# A minibinder for the tryptophan site of a thioredoxin family protein

A tryptophan sits just ahead of the Cys-Gly-Pro-Cys motif of this thioredoxin family protein, offering a broad aromatic surface to a 69-residue minibinder. All structures and outcomes here are computed by a structural model and, though plausible, have not been checked by measurement.

Target sequence: MTVTLLDFYADWCGPCKTQDPILEDLEEEWDSVDFEKVNVDEEQDVANEYQVRSLPTLIVENDDGIVDRFVGVTQAEDLAAALEKASA

Starting binder: PPYFFNEASFNLPGWKIAHELKKRGASHEEASEVYDLMIEWQDLAEKGEKDEDLKKRIRDLVEKILAEN

This is the structural model for those sequences.
């Protein structure tokens, strides 16, 4: 089961910068999960495909599809729960 | 002429508006300010509160930014 956490962001997005250290710490704990950043200014088609409206948006997905979606700065506890669910 | 921002724009994702403003010369700060106000307006609208003063403020800010660039 491949688990991916997608972080939709933009360089002008202040709350996205608040999210960054939370994801960096989480990535150290979850080394089997692919952490991918999607810059909406560079990858608009991807942001449209996932129907992203506001930033940051965090999406946890696995081989079966989207497991959870979080809008706004999201704490590690909630993200970890989604990663455990996606890994199961 | 800058017709990209109209009444229907208030229903678009705020990052699309910020993206279009940056393409037209807006700074990071200007794009972020419009984005933040758009999110605030859309959050109120989801609760059934149509804040017309905020909507006018957003429109005026976008027009000002475009006029400067």
């Amino acid at each position: 089961m491949t688990v991916t956490l997608l972080d939709f962001y933009a360089d002008w997005c202040g709350p996205c910068k608040t999210q960054d250290p939370i994801l960096e710490d989480l990535e150290e704990e979850w080394d089997s999960v692919d952490f991918e950043k999607v810059n909406v200014d560079e990858e608009q088609d991807v942001a449209n495909e996932y129907q992203v409206r506001s930033l940051p948006t965090l999406i946890v997905e696995n081989d079966d599809g989207i497991v959870d979606r979080f809008v706004g700065v999201t704490q590690a506890e909630d993200l970890a729960a989604a990663l455990e669910k996606a890994s199961a | 002429p800058p017709y990209f921002f109209n009444e229907a724009s208030f229903n678009l994702p705020g990052w699309k508006i910020a993206h279009e403003l940056k393409k037209r010369g807006a700074s990071h700060e200007e794009a972020s300010e419009v984005y933040d106000l758009m999110i605030e307006w859309q959050d109120l609208a989801e609760k059934g509160e149509k804040d017309e003063d905020l909507k006018k403020r957003i429109r005026d800010l976008v027009e000002k930014i475009l006029a400067e660039n």

At the start, the binder's second and third helices flank target Trp12, while binder Trp15 lies among target Trp12, Val40, Gln44, Ala47, Val52, Arg53 and Leu55. Each variant is made from, and compared with, the best design so far. Replacements always refer to the binder.

## Around the target's Trp12 and Arg53

What does Y35H, in the third helix, do?

Prediction: Affinity rises, and His35 is carried forward. Like tyrosine, it packs on target Trp12 and hydrogen-bonds to the Leu55 backbone, but it also packs against Ser54 and Leu55. Binder Gly14 and Trp15 gain backbone hydrogen bonds with target Arg53, and Trp15 reaches target Asn48. The smaller ring may let the binder settle closer.

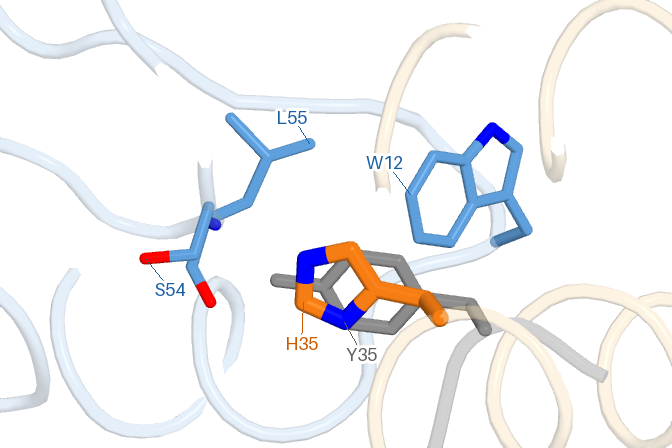
Y35H beside target Trp12, Ser54 and Leu55, with the old side chain gray, the new one orange and target residues blue. Throughout, dashed lines are the polar contacts of just the one model drawn; a bond that most other predictions lack is treated as absent in the text.

What happens with L12I, P13L, G14Q and A18P, where a loop enters the second helix?

Prediction: The variant is computed to be strongly unfavorable. Binder Ile12 gains a backbone hydrogen bond to target Arg53 and Gln14 packs on Arg53 and Ser54, while binder Trp15 loses target Asn48. Pro18 still touches target Trp12 but may strain its helix, though no replacement is tested alone.

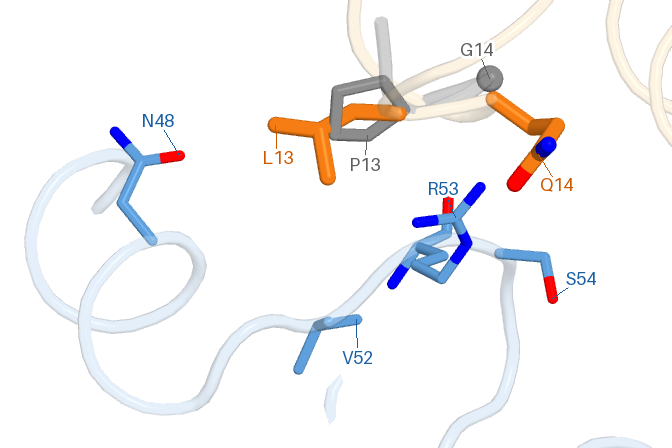
P13L and G14Q near target Asn48, Val52, Arg53 and Ser54.

How do H28N, A31R, S32D and I39M affect the third helix?

Prediction: Affinity falls sharply. Binder Arg31 forms a salt bridge with target Asp41, and binder Asp32 contacts target Cys13 and the target's Gly14 backbone. However, position 28 loses target Asp11, and binder Lys22 loses target Trp12. Larger, charged side chains may crowd the tryptophan.

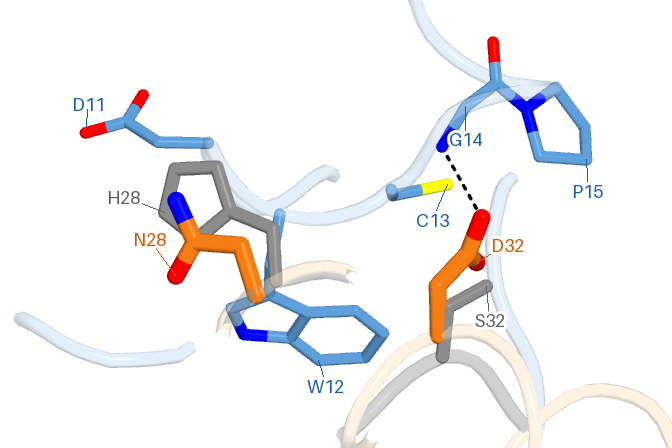
S32D and H28N beside target Asp11, Trp12, Cys13, Gly14 and Pro15.

What follows from N11P, P13D, G14I and H35L?

Prediction: Affinity drops steeply, and the model cannot place the binder reliably. The original residues contact target Arg53 or, for His35, Trp12, Ser54 and Leu55. Leucine cannot make a side-chain hydrogen bond, but the changes facing Arg53 could matter as much.

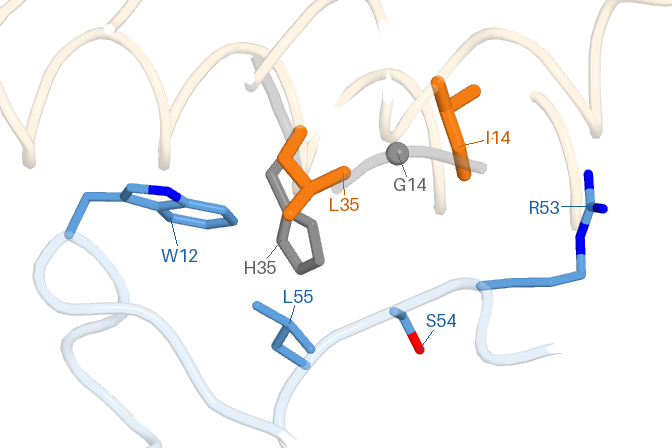
H35L and G14I laid onto the earlier design's pose, near target Trp12, Arg53, Ser54 and Leu55.

How does the binder fare with H19T, S32V and H35F?

Prediction: This combination is computed to be very unfavorable, with no dependable pose. Binder His19, in the second helix, had hydrogen-bonded to target Asp41 and Gln44, and His35 to the target's Leu55 backbone. Threonine may be too short for the first role, and phenylalanine has no polar group for the second.

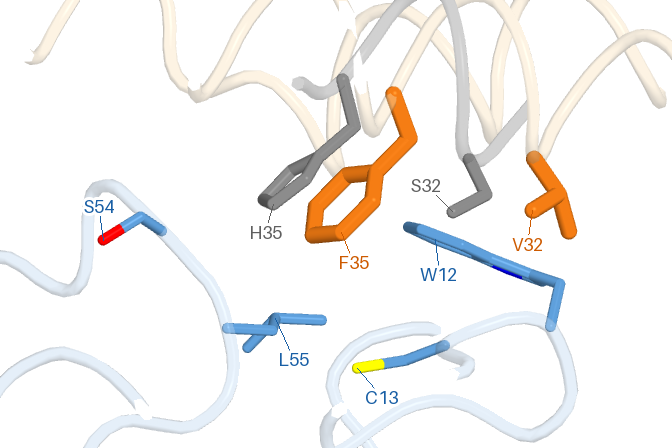
H35F and S32V near target Trp12, Cys13, Ser54 and Leu55.

What is the effect of H28D alone?

Prediction: The replacement is computed to be favorable and is kept. Histidine packs on target Asp11 and Trp12, aspartate only on Trp12, so the contacts do not explain the gain. Aspartate often stabilizes the start of a helix, which may apply here.

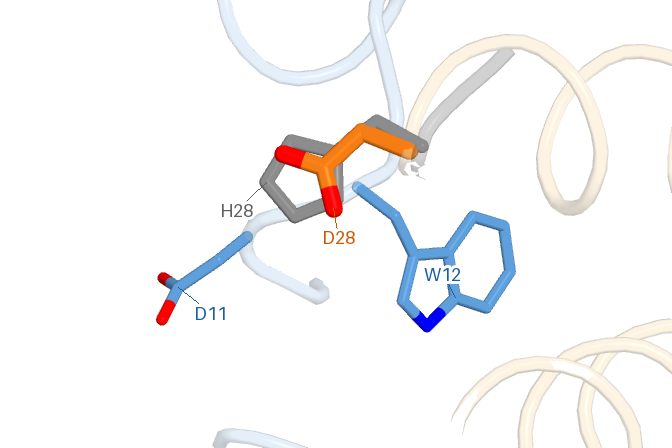
H28D beside target Asp11 and Trp12.

## The Arg53–Leu55 loop and the binder's periphery

What comes of Y3S, N11K and I39V?

Prediction: Affinity rises, and all three stay. Binder Lys11, in the first helix, keeps the backbone hydrogen bond to target Arg53, and Val39 packs on target Ser54 as isoleucine did. Loop position 3 has no lasting target contact, so the source of the gain is unclear.

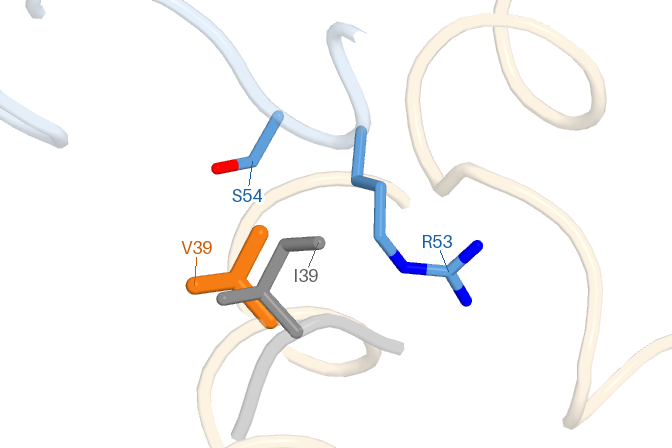
I39V near target Arg53 and Ser54.

What do the loop replacements P2S, L12V and E49I change?

Prediction: Affinity stays about level, and they are set aside. Binder positions 2 and 49 make no stable target contact, and position 12 only grazes target Arg53 with either side chain. Binder His19 loses its hydrogen bond to target Gln44 at no evident net cost.

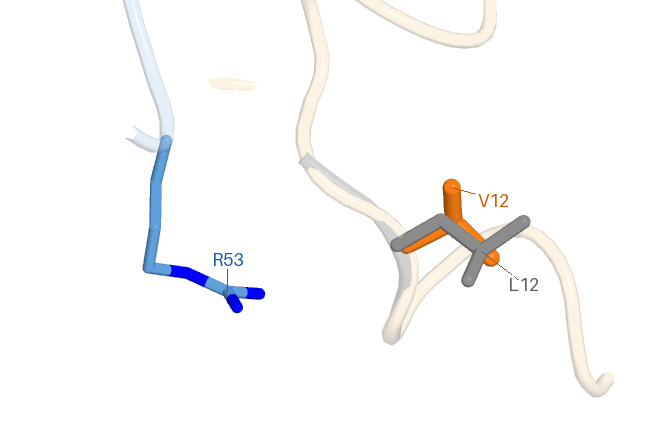
L12V near target Arg53.

What if H35Y restores the original ring?

Prediction: Affinity falls. Tyrosine keeps histidine's contacts, but binder Gly14 loses its backbone bond with target Arg53, Ala31 leaves target Trp12, and Val39 leaves target Ser54. This supports the idea that the longer side chain holds its neighbors away from the target.

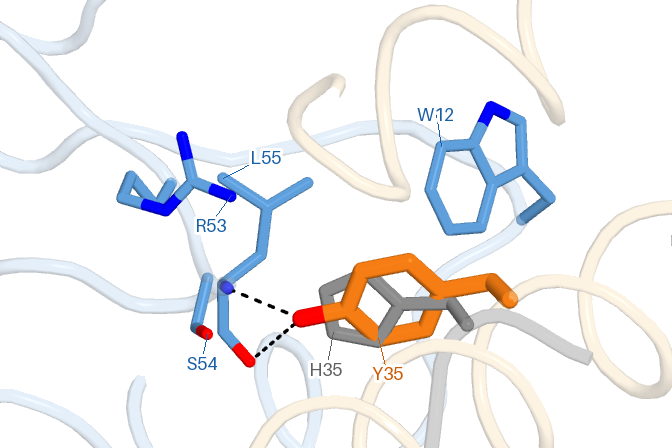
H35Y among target Trp12, Arg53, Ser54 and Leu55.

Does K50V, in a binder loop, matter?

Prediction: The replacement is computed to be about neutral and is not adopted. Neither side chain makes lasting contact with the target.

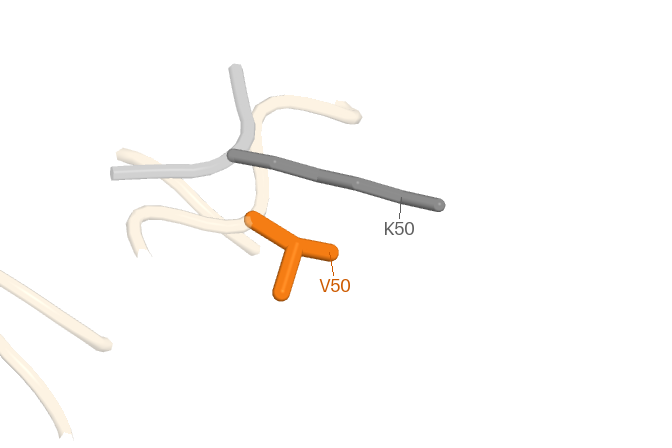
K50V, with no target residue close enough to be drawn.

How do G14L, S32R and D36M behave together?

Prediction: They are computed to be unfavorable. In the best design so far, binder Ser32 packs on target Trp12 and hydrogen-bonds to the target's Gly14 backbone, whereas arginine merely brushes both. Met36 loses a faint contact with target Pro15. Binder Leu14 adds packing on target Ser54, but binder Pro13, Lys16 and Val39 lose target Arg53, Asn48 and Ser54, respectively. The added bulk may shift the binder.

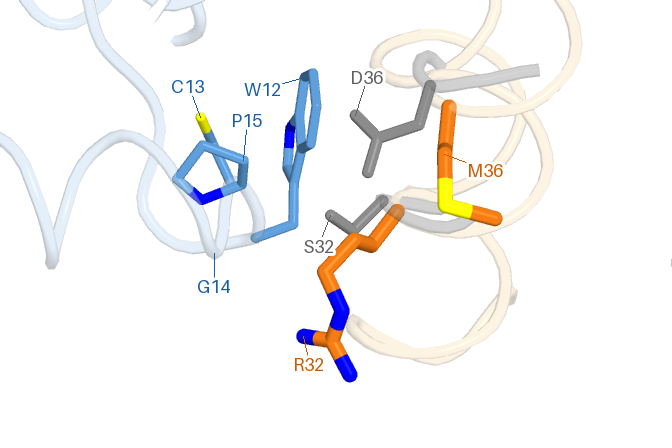
S32R and D36M near target Trp12, Cys13, Gly14 and Pro15.

What does V39H do opposite target Ser54?

Prediction: Affinity is essentially unchanged, so valine stays. Histidine keeps the packing and adds a hydrogen bond to Ser54, which may only replace one with water.

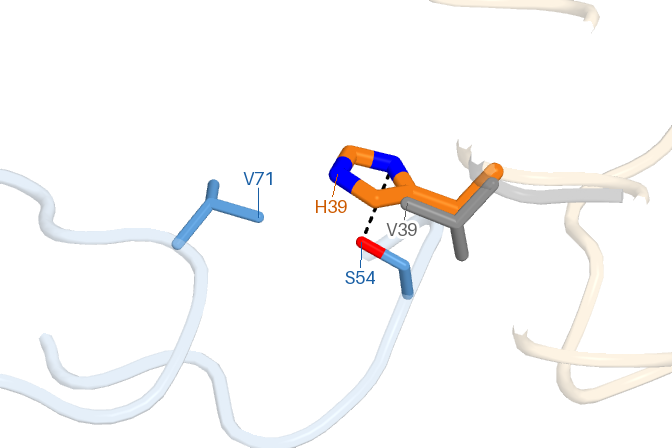
V39H near target Ser54 and Val71.

## The Asp41–Asn48 helix and the rim of Trp12

What results from K16N, K22L, D28S and V39F?

Prediction: Affinity falls a long way. In the second helix, the shorter Asn16 loses lysine's hydrogen bond to target Asn48. Binder Leu22 and Ser28 still touch target Trp12, but Ala31 does not, and Lys11 loses its bond to target Arg53. New contacts, including binder Phe39 with target Val71 and a salt bridge from binder Glu46 to target Arg53, apparently do not compensate.

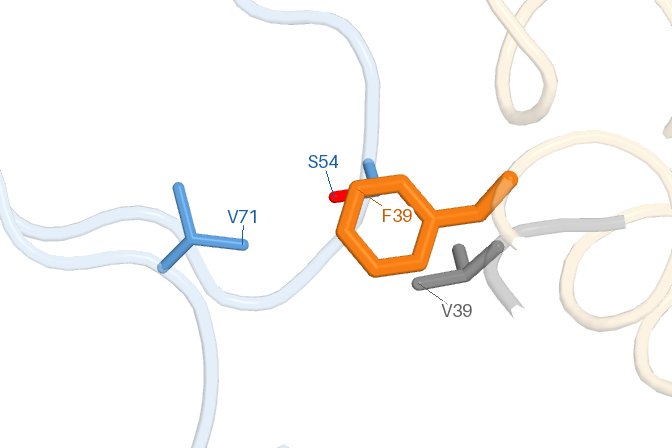
V39F near target Ser54 and Val71.

What about K16I, H19N, K22E and D28T?

Prediction: The set is computed to be highly unfavorable, and the binder's placement becomes uncertain. It replaces the hydrogen-bond partners of target Asp41, Gln44 and Asn48, along with residues packing on target Trp12. Binder Glu22 might also be repelled by this acidic patch, but the effects cannot be separated.

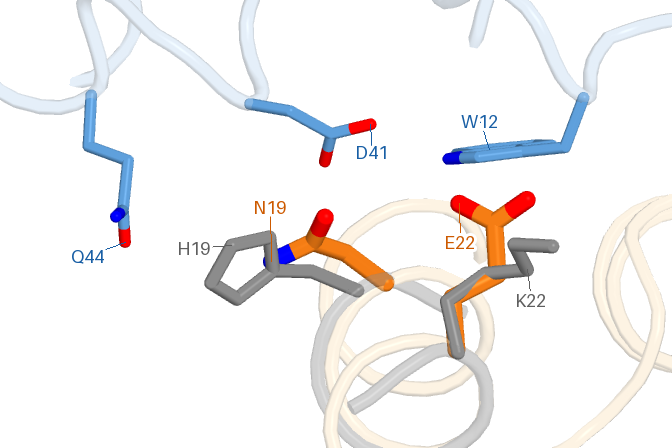
H19N and K22E laid onto the earlier design's pose, near target Trp12, Asp41 and Gln44.

Where do K16Q, D28V, S32T and Q42E lead?

Prediction: Affinity falls greatly. Binder Gln16 only skims target Asn48, and Thr32 hydrogen-bonds to the backbone of target Trp12 instead of target Gly14. Val28 stays on the tryptophan, but Ala31 leaves it and Val39 leaves target Ser54. These shifts may outweigh a new salt bridge from binder Glu42 to target Arg53.

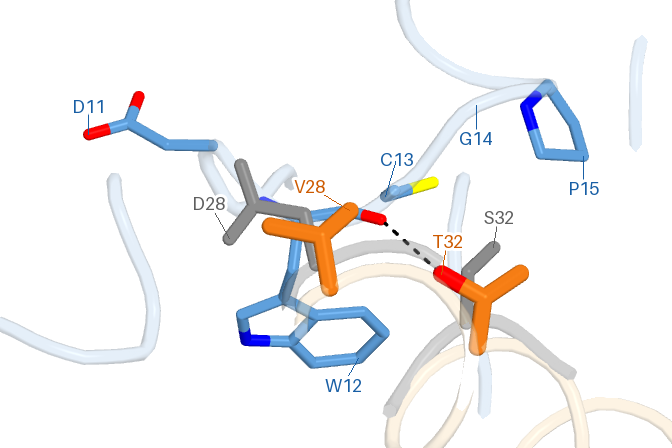
S32T and D28V beside target Asp11, Trp12, Cys13, Gly14 and Pro15.

What is the result of P2S, S32G, W41Y and E49I?

Prediction: The variant is computed to be favorable, and all four are kept. Binder Gly32 gives up serine's hydrogen bond and only lightly touches target Trp12, while Val39 loses target Ser54. Binder positions 2, 41 and 49 make no lasting target contact, so the contacts do not account for the gain. P2S and E49I appeared earlier in a neutral variant, which hints at S32G or W41Y without isolating either.

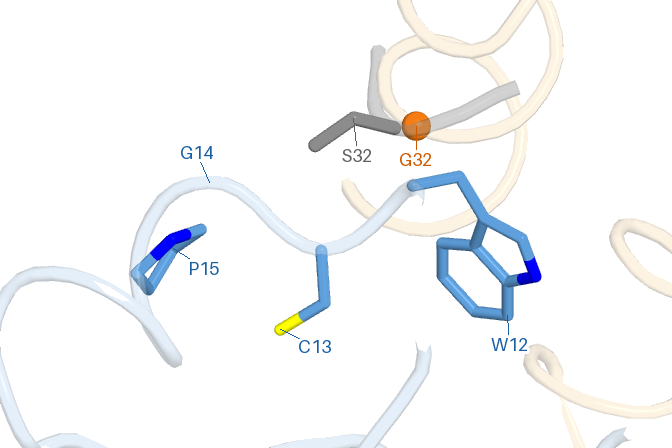
S32G beside target Trp12, Cys13, Gly14 and Pro15.

## What the target wants from a binder

The best design overall carries P2S, Y3S, N11K, H28D, S32G, Y35H, I39V, W41Y and E49I. Its predicted affinity is far above the starting design's, and its interface is modelled with confidence.

Final binder: PSSFFNEASFKLPGWKIAHELKKRGASDEEAGEVHDLMVEYQDLAEKGIKDEDLKKRIRDLVEKILAEN

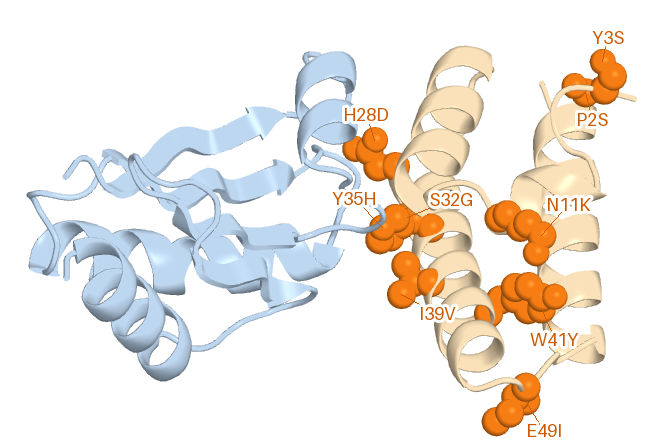
The final complex, with the target pale blue, the binder pale orange and side chains that differ from the start as orange spheres.

The predictions favor a binder that surrounds target Trp12, here with Trp15, Ala18, Lys22, Asp28, Ala31 and His35. Binder Trp15 has the widest contacts, although it is never replaced. Single replacements support histidine over tyrosine at position 35, where a compact polar ring bonds to the target's Leu55 backbone, and aspartate over histidine at position 28.

With less certainty, since these positions change only in groups, the predictions favor keeping binder Pro13 and Gly14 against target Arg53, Lys16 reaching target Asn48, His19 bonding to target Asp41 and Gln44, and a very small residue at position 32. Binder positions 39 and 50 tolerate the single replacements tried.

The predictions argue against combinations that add bulk at binder positions 14, 31 or 32, put proline inside the second helix, or remove the polar side chains at 16, 19 and 35. An added salt bridge or hydrogen bond is not enough by itself to raise predicted affinity.